Designing a minibinder against a PIN domain-containing protein

One leucine stands out on this PIN domain-containing protein: it sits on a helix rich in arginine and lysine, where side chains from across the starting minibinder converge on it. Every structure and outcome here is a computed prediction, with no binding experiment behind it.

Target sequence: MSSSGERIRILLDTTYLLPIVGIDVEGVEEALRVLERLYRLGRAEIYYTPFNILEIVGKLSKTSYDRKRVRLGLASIRETFRVTHPTVTGYLRALELRRKGFKDLIDLLLYETSRTRRLGFLTRDLSLIRFLEEVGEDTANIIYEEDFIRKRG

Starting binder: VDDVFELLSPELRARVIWAFVRLNPYSTSELIREIRRIVPSIGNEDVKRMVEEYLEEVEEEEEEE

Predicted starting complex, target first:
């Protein structure tokens, strides 16, 4: 990752998309301010996957939600951010990691998408990071939220 | 048109999506009003009219039950 002036390509953990559809996430404001600044300066490309959208819809199905906000938010994500998806290798590697015991398949798919497509994976999920380190995965592509704020804020 | 955001410039799309982030604690009506503030910045009159009509359609959606 460049330390100055260069464009970075960031795949978002679903956490960072939730406020766009009206779901409050505690403590996410500073990371989102840094993301906005980088994006509007042309220094970040922001990616998401259909699995992020699946996760969003799943959360909304269990809560009271505002239909208008969700409609506008999802449309805005689709038209503004860049969609990507796992490679075939990414799917197979996520399956292998799943079999090693991590319960959240979507997180594994996001991690492997970021790795195989050379994207930075912005996340605050220490459980995922610790698991990946314990099973010997290369985590160089992971952008831990606190580091992101410190280094780019 | 299923949504009009594809008709906006990249700069205007950015203003819209980041308004959602900034205005998360505000009502949906306040959010829609803020999004409307981009309309004068739309140079193409047909697009401007389409965006206004879309936002009116969204505002006229029936109450959630």

That leucine is target L72, surrounded by binder F5, F20, I32, Y54 and V58. Nearby, the binder's first helix lays I17, W18 and V21 across a hydrophobic patch that includes target I20, L32 and F81. Each step mutates the reference, meaning the best binder so far, initially the starting design.

1. What does A14->L/V21->N/N24->F do? The variant is expected to be a much weaker binder and is dropped. In the reference, A14 rests on target Y39, V21 on target I20 and L32, and N24 hydrogen-bonds to the backbone of target P19. A polar asparagine may suit that hydrophobic patch poorly, but the variant cannot be placed reliably enough to tell.

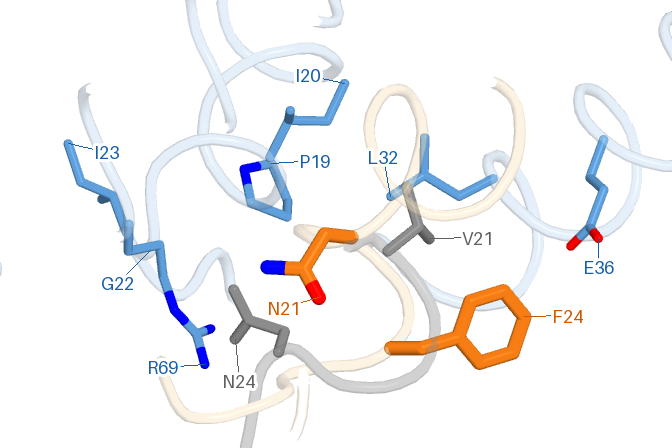
N24->F and V21->N on the reference pose near target P19, I20 and L32, with old side chains gray, new ones orange and target residues blue. Each close-up shows one of several predicted models, with close polar atoms joined by dashes; the text counts only contacts that most of the models share.

2. How does F5->I/I17->V/E64->K fare? It is far inferior by the score, with no dependable binding geometry. Binder F5 had covered target L72, A75, S76 and E79, and binder I17 had reached target I20, I77 and F81, while E64 had no lasting partner. Shrinking both hydrophobic side chains plausibly leaves gaps.

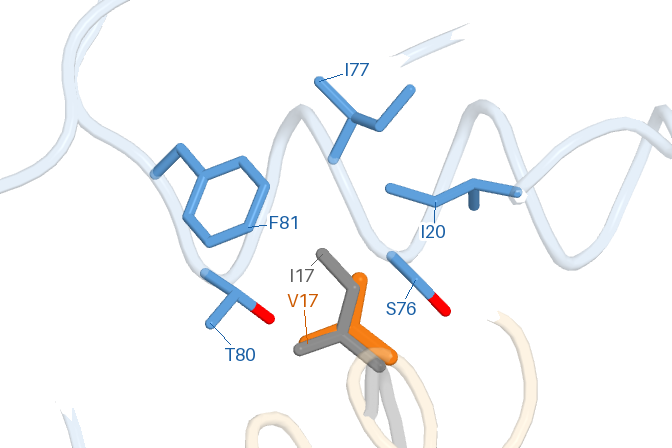
I17->V beside target I20, I77 and F81.

3. What about F5->Q/N24->K? Much weaker binding is predicted, and the binder's position becomes uncertain. Glutamine removes the ring lying on target L72, and lysine replaces the amide bonded to target P19. Either loss could matter.

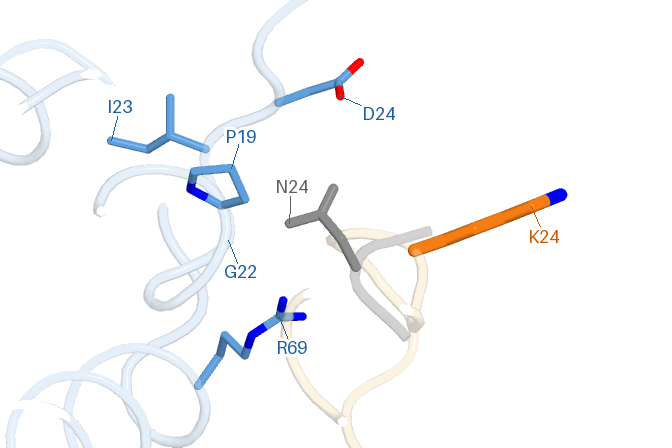
N24->K near target P19, D24 and R69.

4. Where does D3->S/I35->L/E59->P lead? To a design inferior by the score, so the reference stands. The binder sits differently: position 3 leaves target A75 and only grazes target E36, while position 35 loses its faint touch on target L72. The backbone hydrogen bond from position 59 to target K68 also goes, perhaps because proline constrains the third helix.

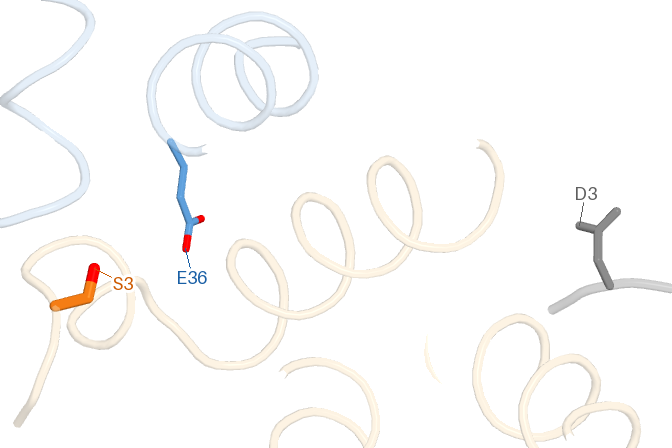
D3->S near target E36, with the old binder laid onto the new pose.

5. What follows from A14->S/E59->K? This is expected to be a far weaker binder, and no trustworthy complex emerges. Serine adds polarity where alanine met target Y39, and lysine puts positive charge near target K68. Repulsion is a reasonable guess, though the mutations are not separated.

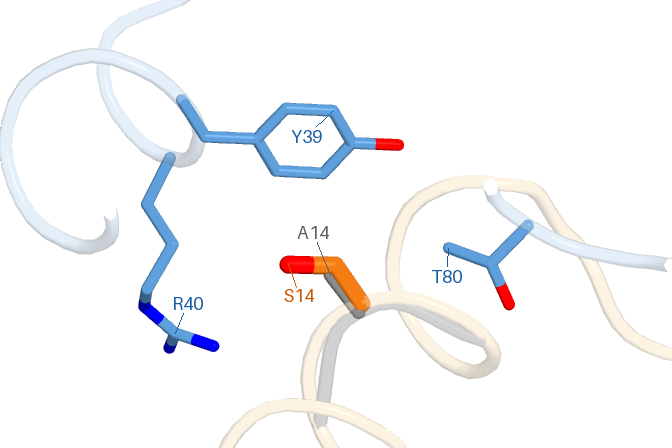
A14->S beside target Y39, R40 and T80.

6. How does N24->R/E61->M/E63->D compare? It is superior by the score and becomes the reference. Binder R24 exchanges asparagine's hydrogen bonds for salt bridges with target D24 and E29, an acidic pair well suited to arginine. In the binder's tail, M61 gives up a salt bridge to target R71 but lies along target R67, K68 and R71. Previously unengaged position 63 now bonds to the backbone of target R67, despite the like charge of target D66.

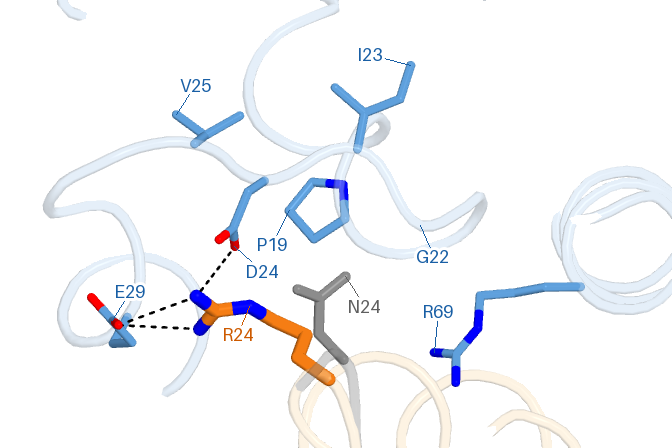
N24->R near target P19, D24 and E29.

7. What does W18->F do alone? It gives what is expected to be a weaker binder, so tryptophan stays. W18 spans target L35, E36, Y39, R40, I46 and F81, whereas phenylalanine reaches only E36 and Y39. The larger ring system apparently fills this part of the site better.

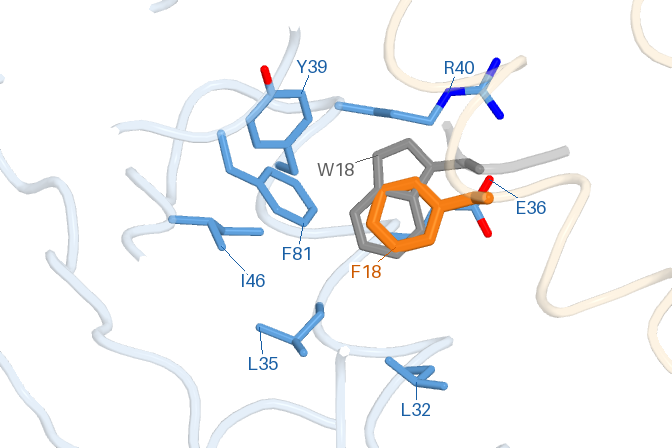
W18->F among target L35, E36, Y39 and F81.

8. And M61->D? By the score it is inferior, and methionine is kept. Aspartate forms salt bridges with target R67 and R71, but methionine's packing disappears, as do hydrogen bonds from binder T28 to target R69 and binder E62 to target R67. Exposed charge pairs may be worth less here than contact with the long aliphatic stems of those basic residues.

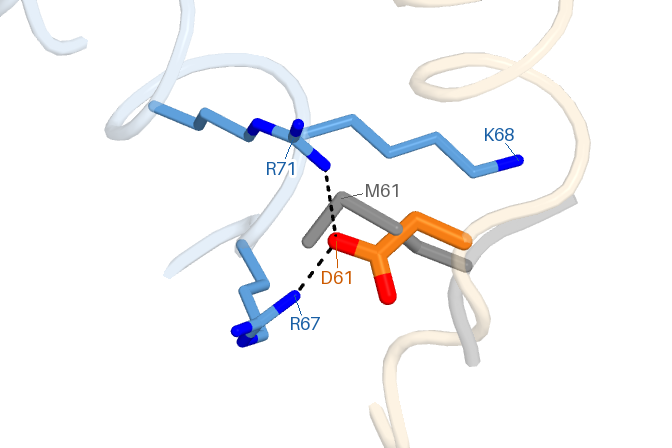
M61->D beside target R67, K68 and R71.

9. What comes of F5->L/L23->V/L31->R? The design is far inferior by the score and has no reliable placement. Binder L31 had leaned on target R69, which L23 only brushed. Arginine at 31 could repel it, and removing the F5 ring may again cost packing around target L72.

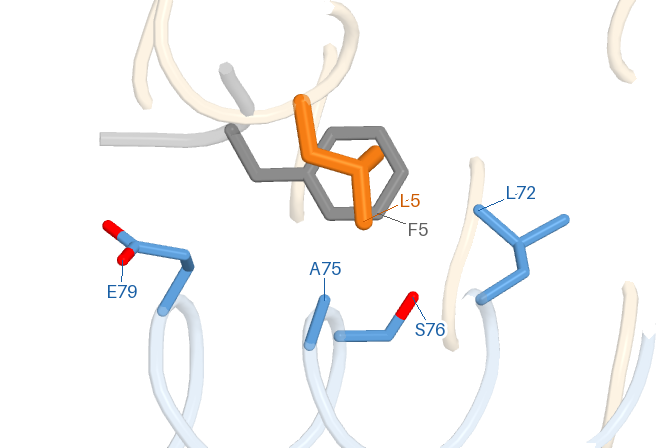
F5->L beside target L72, A75, S76 and E79.

10. How about I17->N/R24->K/T28->N? A much weaker binder is expected, with its orientation unresolved. Position 17 faces target I20, I77 and F81, where burying an amide is probably costly. However, the arginine bridging target D24 and E29 and the threonine bonded to target D66 and R69 are replaced too.

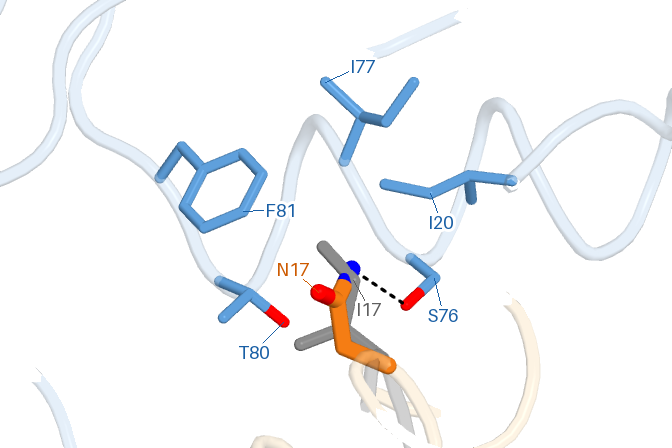
I17->N among target I20, I77 and F81.

11. What happens with I17->L/Y26->S? It is inferior by the score and is set aside. Leucine keeps target I20, T80 and F81 but loses S76 and I77. Binder position 26 no longer makes its backbone hydrogen bond to target R69, and binder T28 lets go of that arginine as well. Either region could account for the decline.

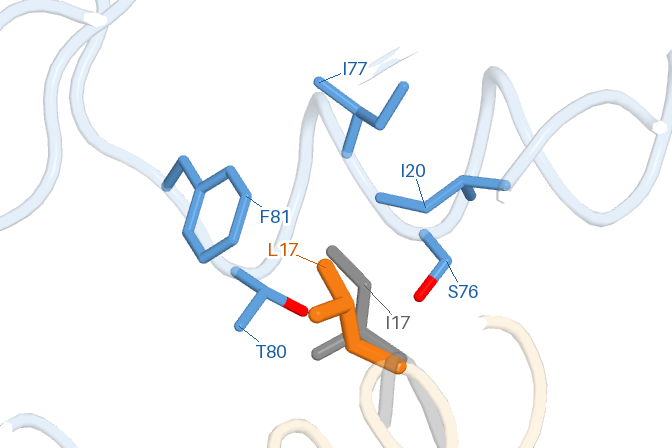
I17->L beside target I20, S76, I77 and T80.

12. Where does F5->N/R13->L/E59->W land? It is expected to be a far weaker binder, without a credible bound arrangement. The mutations remove the ring on target L72 and the arginine bonded to the backbone of target E79, while adding bulk near target K68. Their separate effects are unknown.

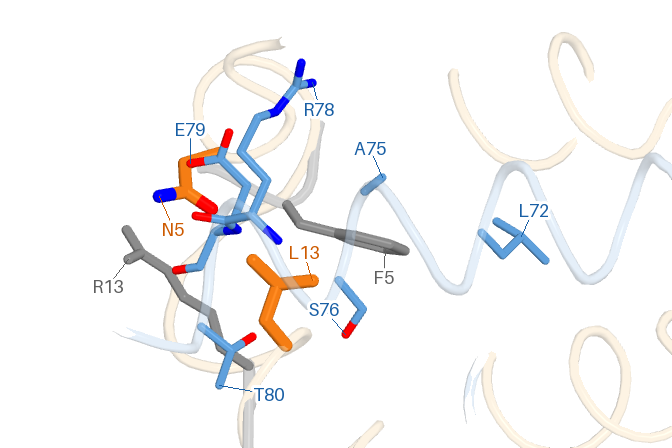
R13->L and F5->N on the reference pose near target L72, E79 and T80.

13. What is the effect of F20->L? The variant is expected to be a stronger binder and takes over as the reference. Leucine retains target I20 and L72 while giving up R69 and G73. Binder V21 settles against target I20, although binder I32 and Y54 leave target L72 and R24 loses its bridge to target E29. A smaller side chain may seat the helix better, but the contacts alone do not explain the gain.

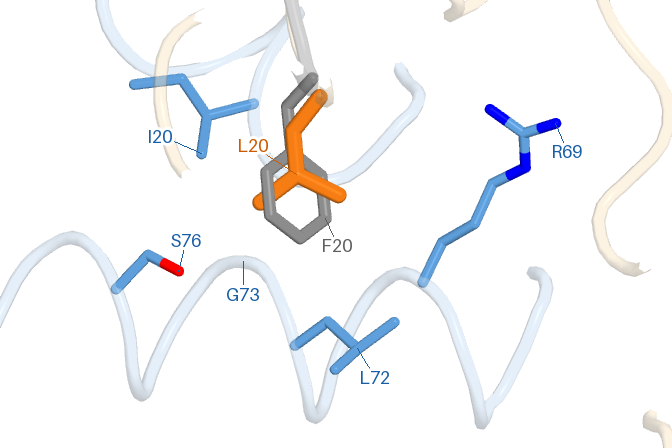
F20->L among target I20, R69, L72 and G73.

14. How does I17->L/P25->R turn out? Superior by the score, it becomes the reference. Where proline had no steady partner, binder R25 bridges target D24 and E29, and binder R24 regains E29. L17 loses target I77 but this time keeps S76, adding a backbone hydrogen bond to it. Since the same leucine appears in step 11, the arginine is the likelier contributor, though it is never tested alone.

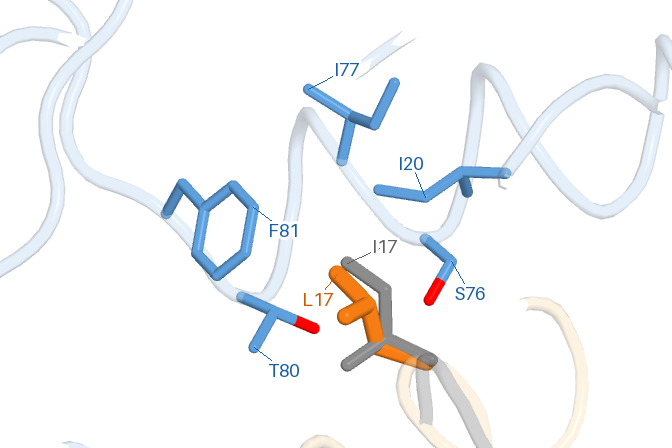
I17->L near target I20, S76, T80 and F81.

15. What should we make of E6->D/R15->F? It is far inferior by the score, and its docking is uncertain. Binder E6 had lain against target E79, and aspartate preserves that like charge, while R15 had no persistent contact. These contacts do not explain so large a fall.

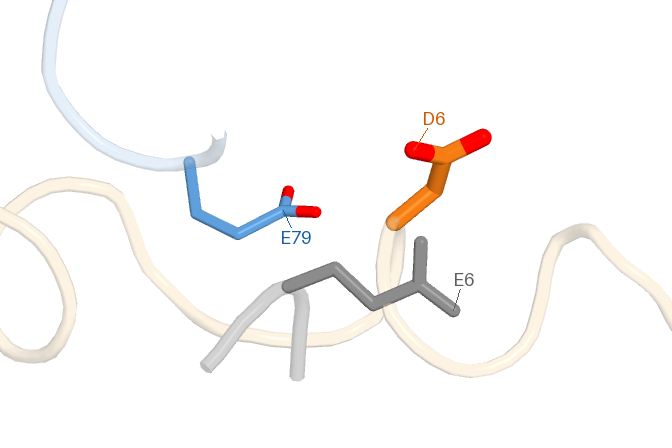
E6->D on the reference pose beside target E79.

16. What does E6->R/W18->H bring? Weaker binding is predicted, leaving the reference unchanged. Binder R6 bonds to the backbone of target R78 but approaches its positive charge. Histidine holds none of tryptophan's packing on target L35, E36, Y39 and F81, a loss that echoes step 7.

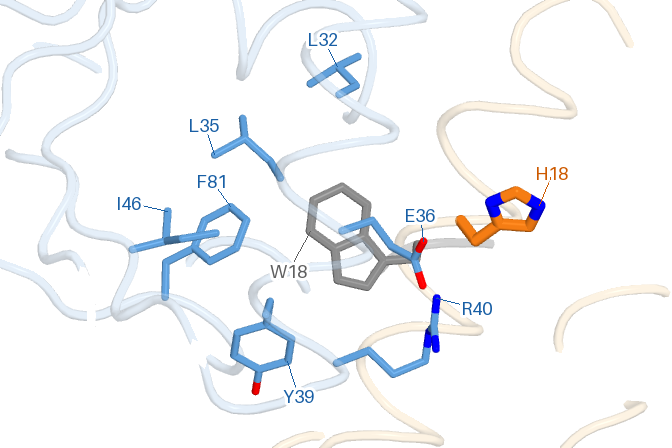
W18->H among target L35, E36, Y39 and F81.

17. And what of E6->G/L23->Y? This design is expected to be a stronger binder and is adopted. Glycine removes a negative charge beside target E79, plausibly easing repulsion. Tyrosine only skims target R69, where leucine made a backbone hydrogen bond. Elsewhere, binder I32 returns to target L72 and binder R24 loses its bridge to target D24. Neither mutation can claim the gain alone.

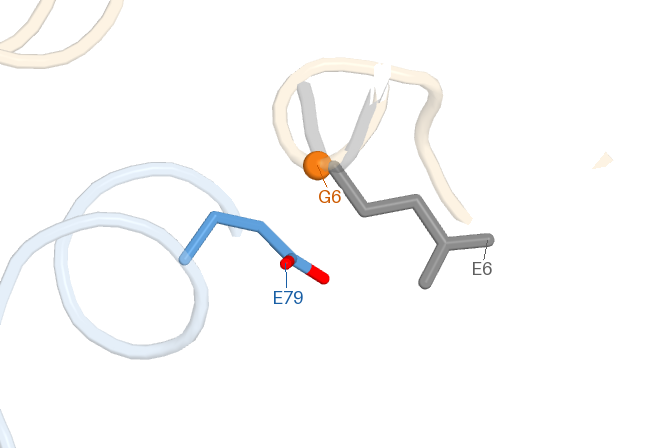
E6->G beside target E79.

The best design is that of step 17, far superior to the start by the score and confidently modelled at the interface. It carries E6->G/I17->L/F20->L/L23->Y/N24->R/P25->R/E61->M/E63->D.

Final binder: VDDVFGLLSPELRARVLWALVRYRRYSTSELIREIRRIVPSIGNEDVKRMVEEYLEEVEEMEDEE

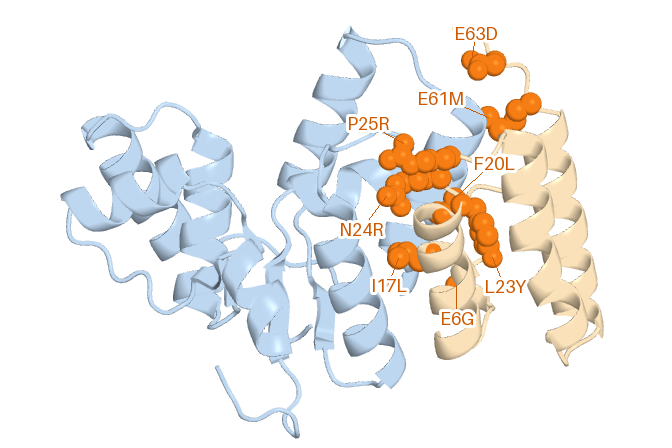
The final complex, with the target pale blue, the binder pale orange and side chains that differ from the start as orange spheres.

So what does this target want? The predictions favor a fitted hydrophobic centre: binder tryptophan at 18 against target Y39 and F81, leucine at 20 between target I20 and L72, and aliphatic side chains at 17 and 21. They also favor keeping binder F5, although its replacements all come with other mutations. At the edges, they favor arginines at 24 and 25 facing target D24 and E29, and methionine at 61 along the target's basic helix.

They disfavor smaller rings at 18 and aspartate at 61. More tentatively, they argue against polar residues in the hydrophobic centre, an acid at 6 beside target E79, and added positive charge near target K68 and R69.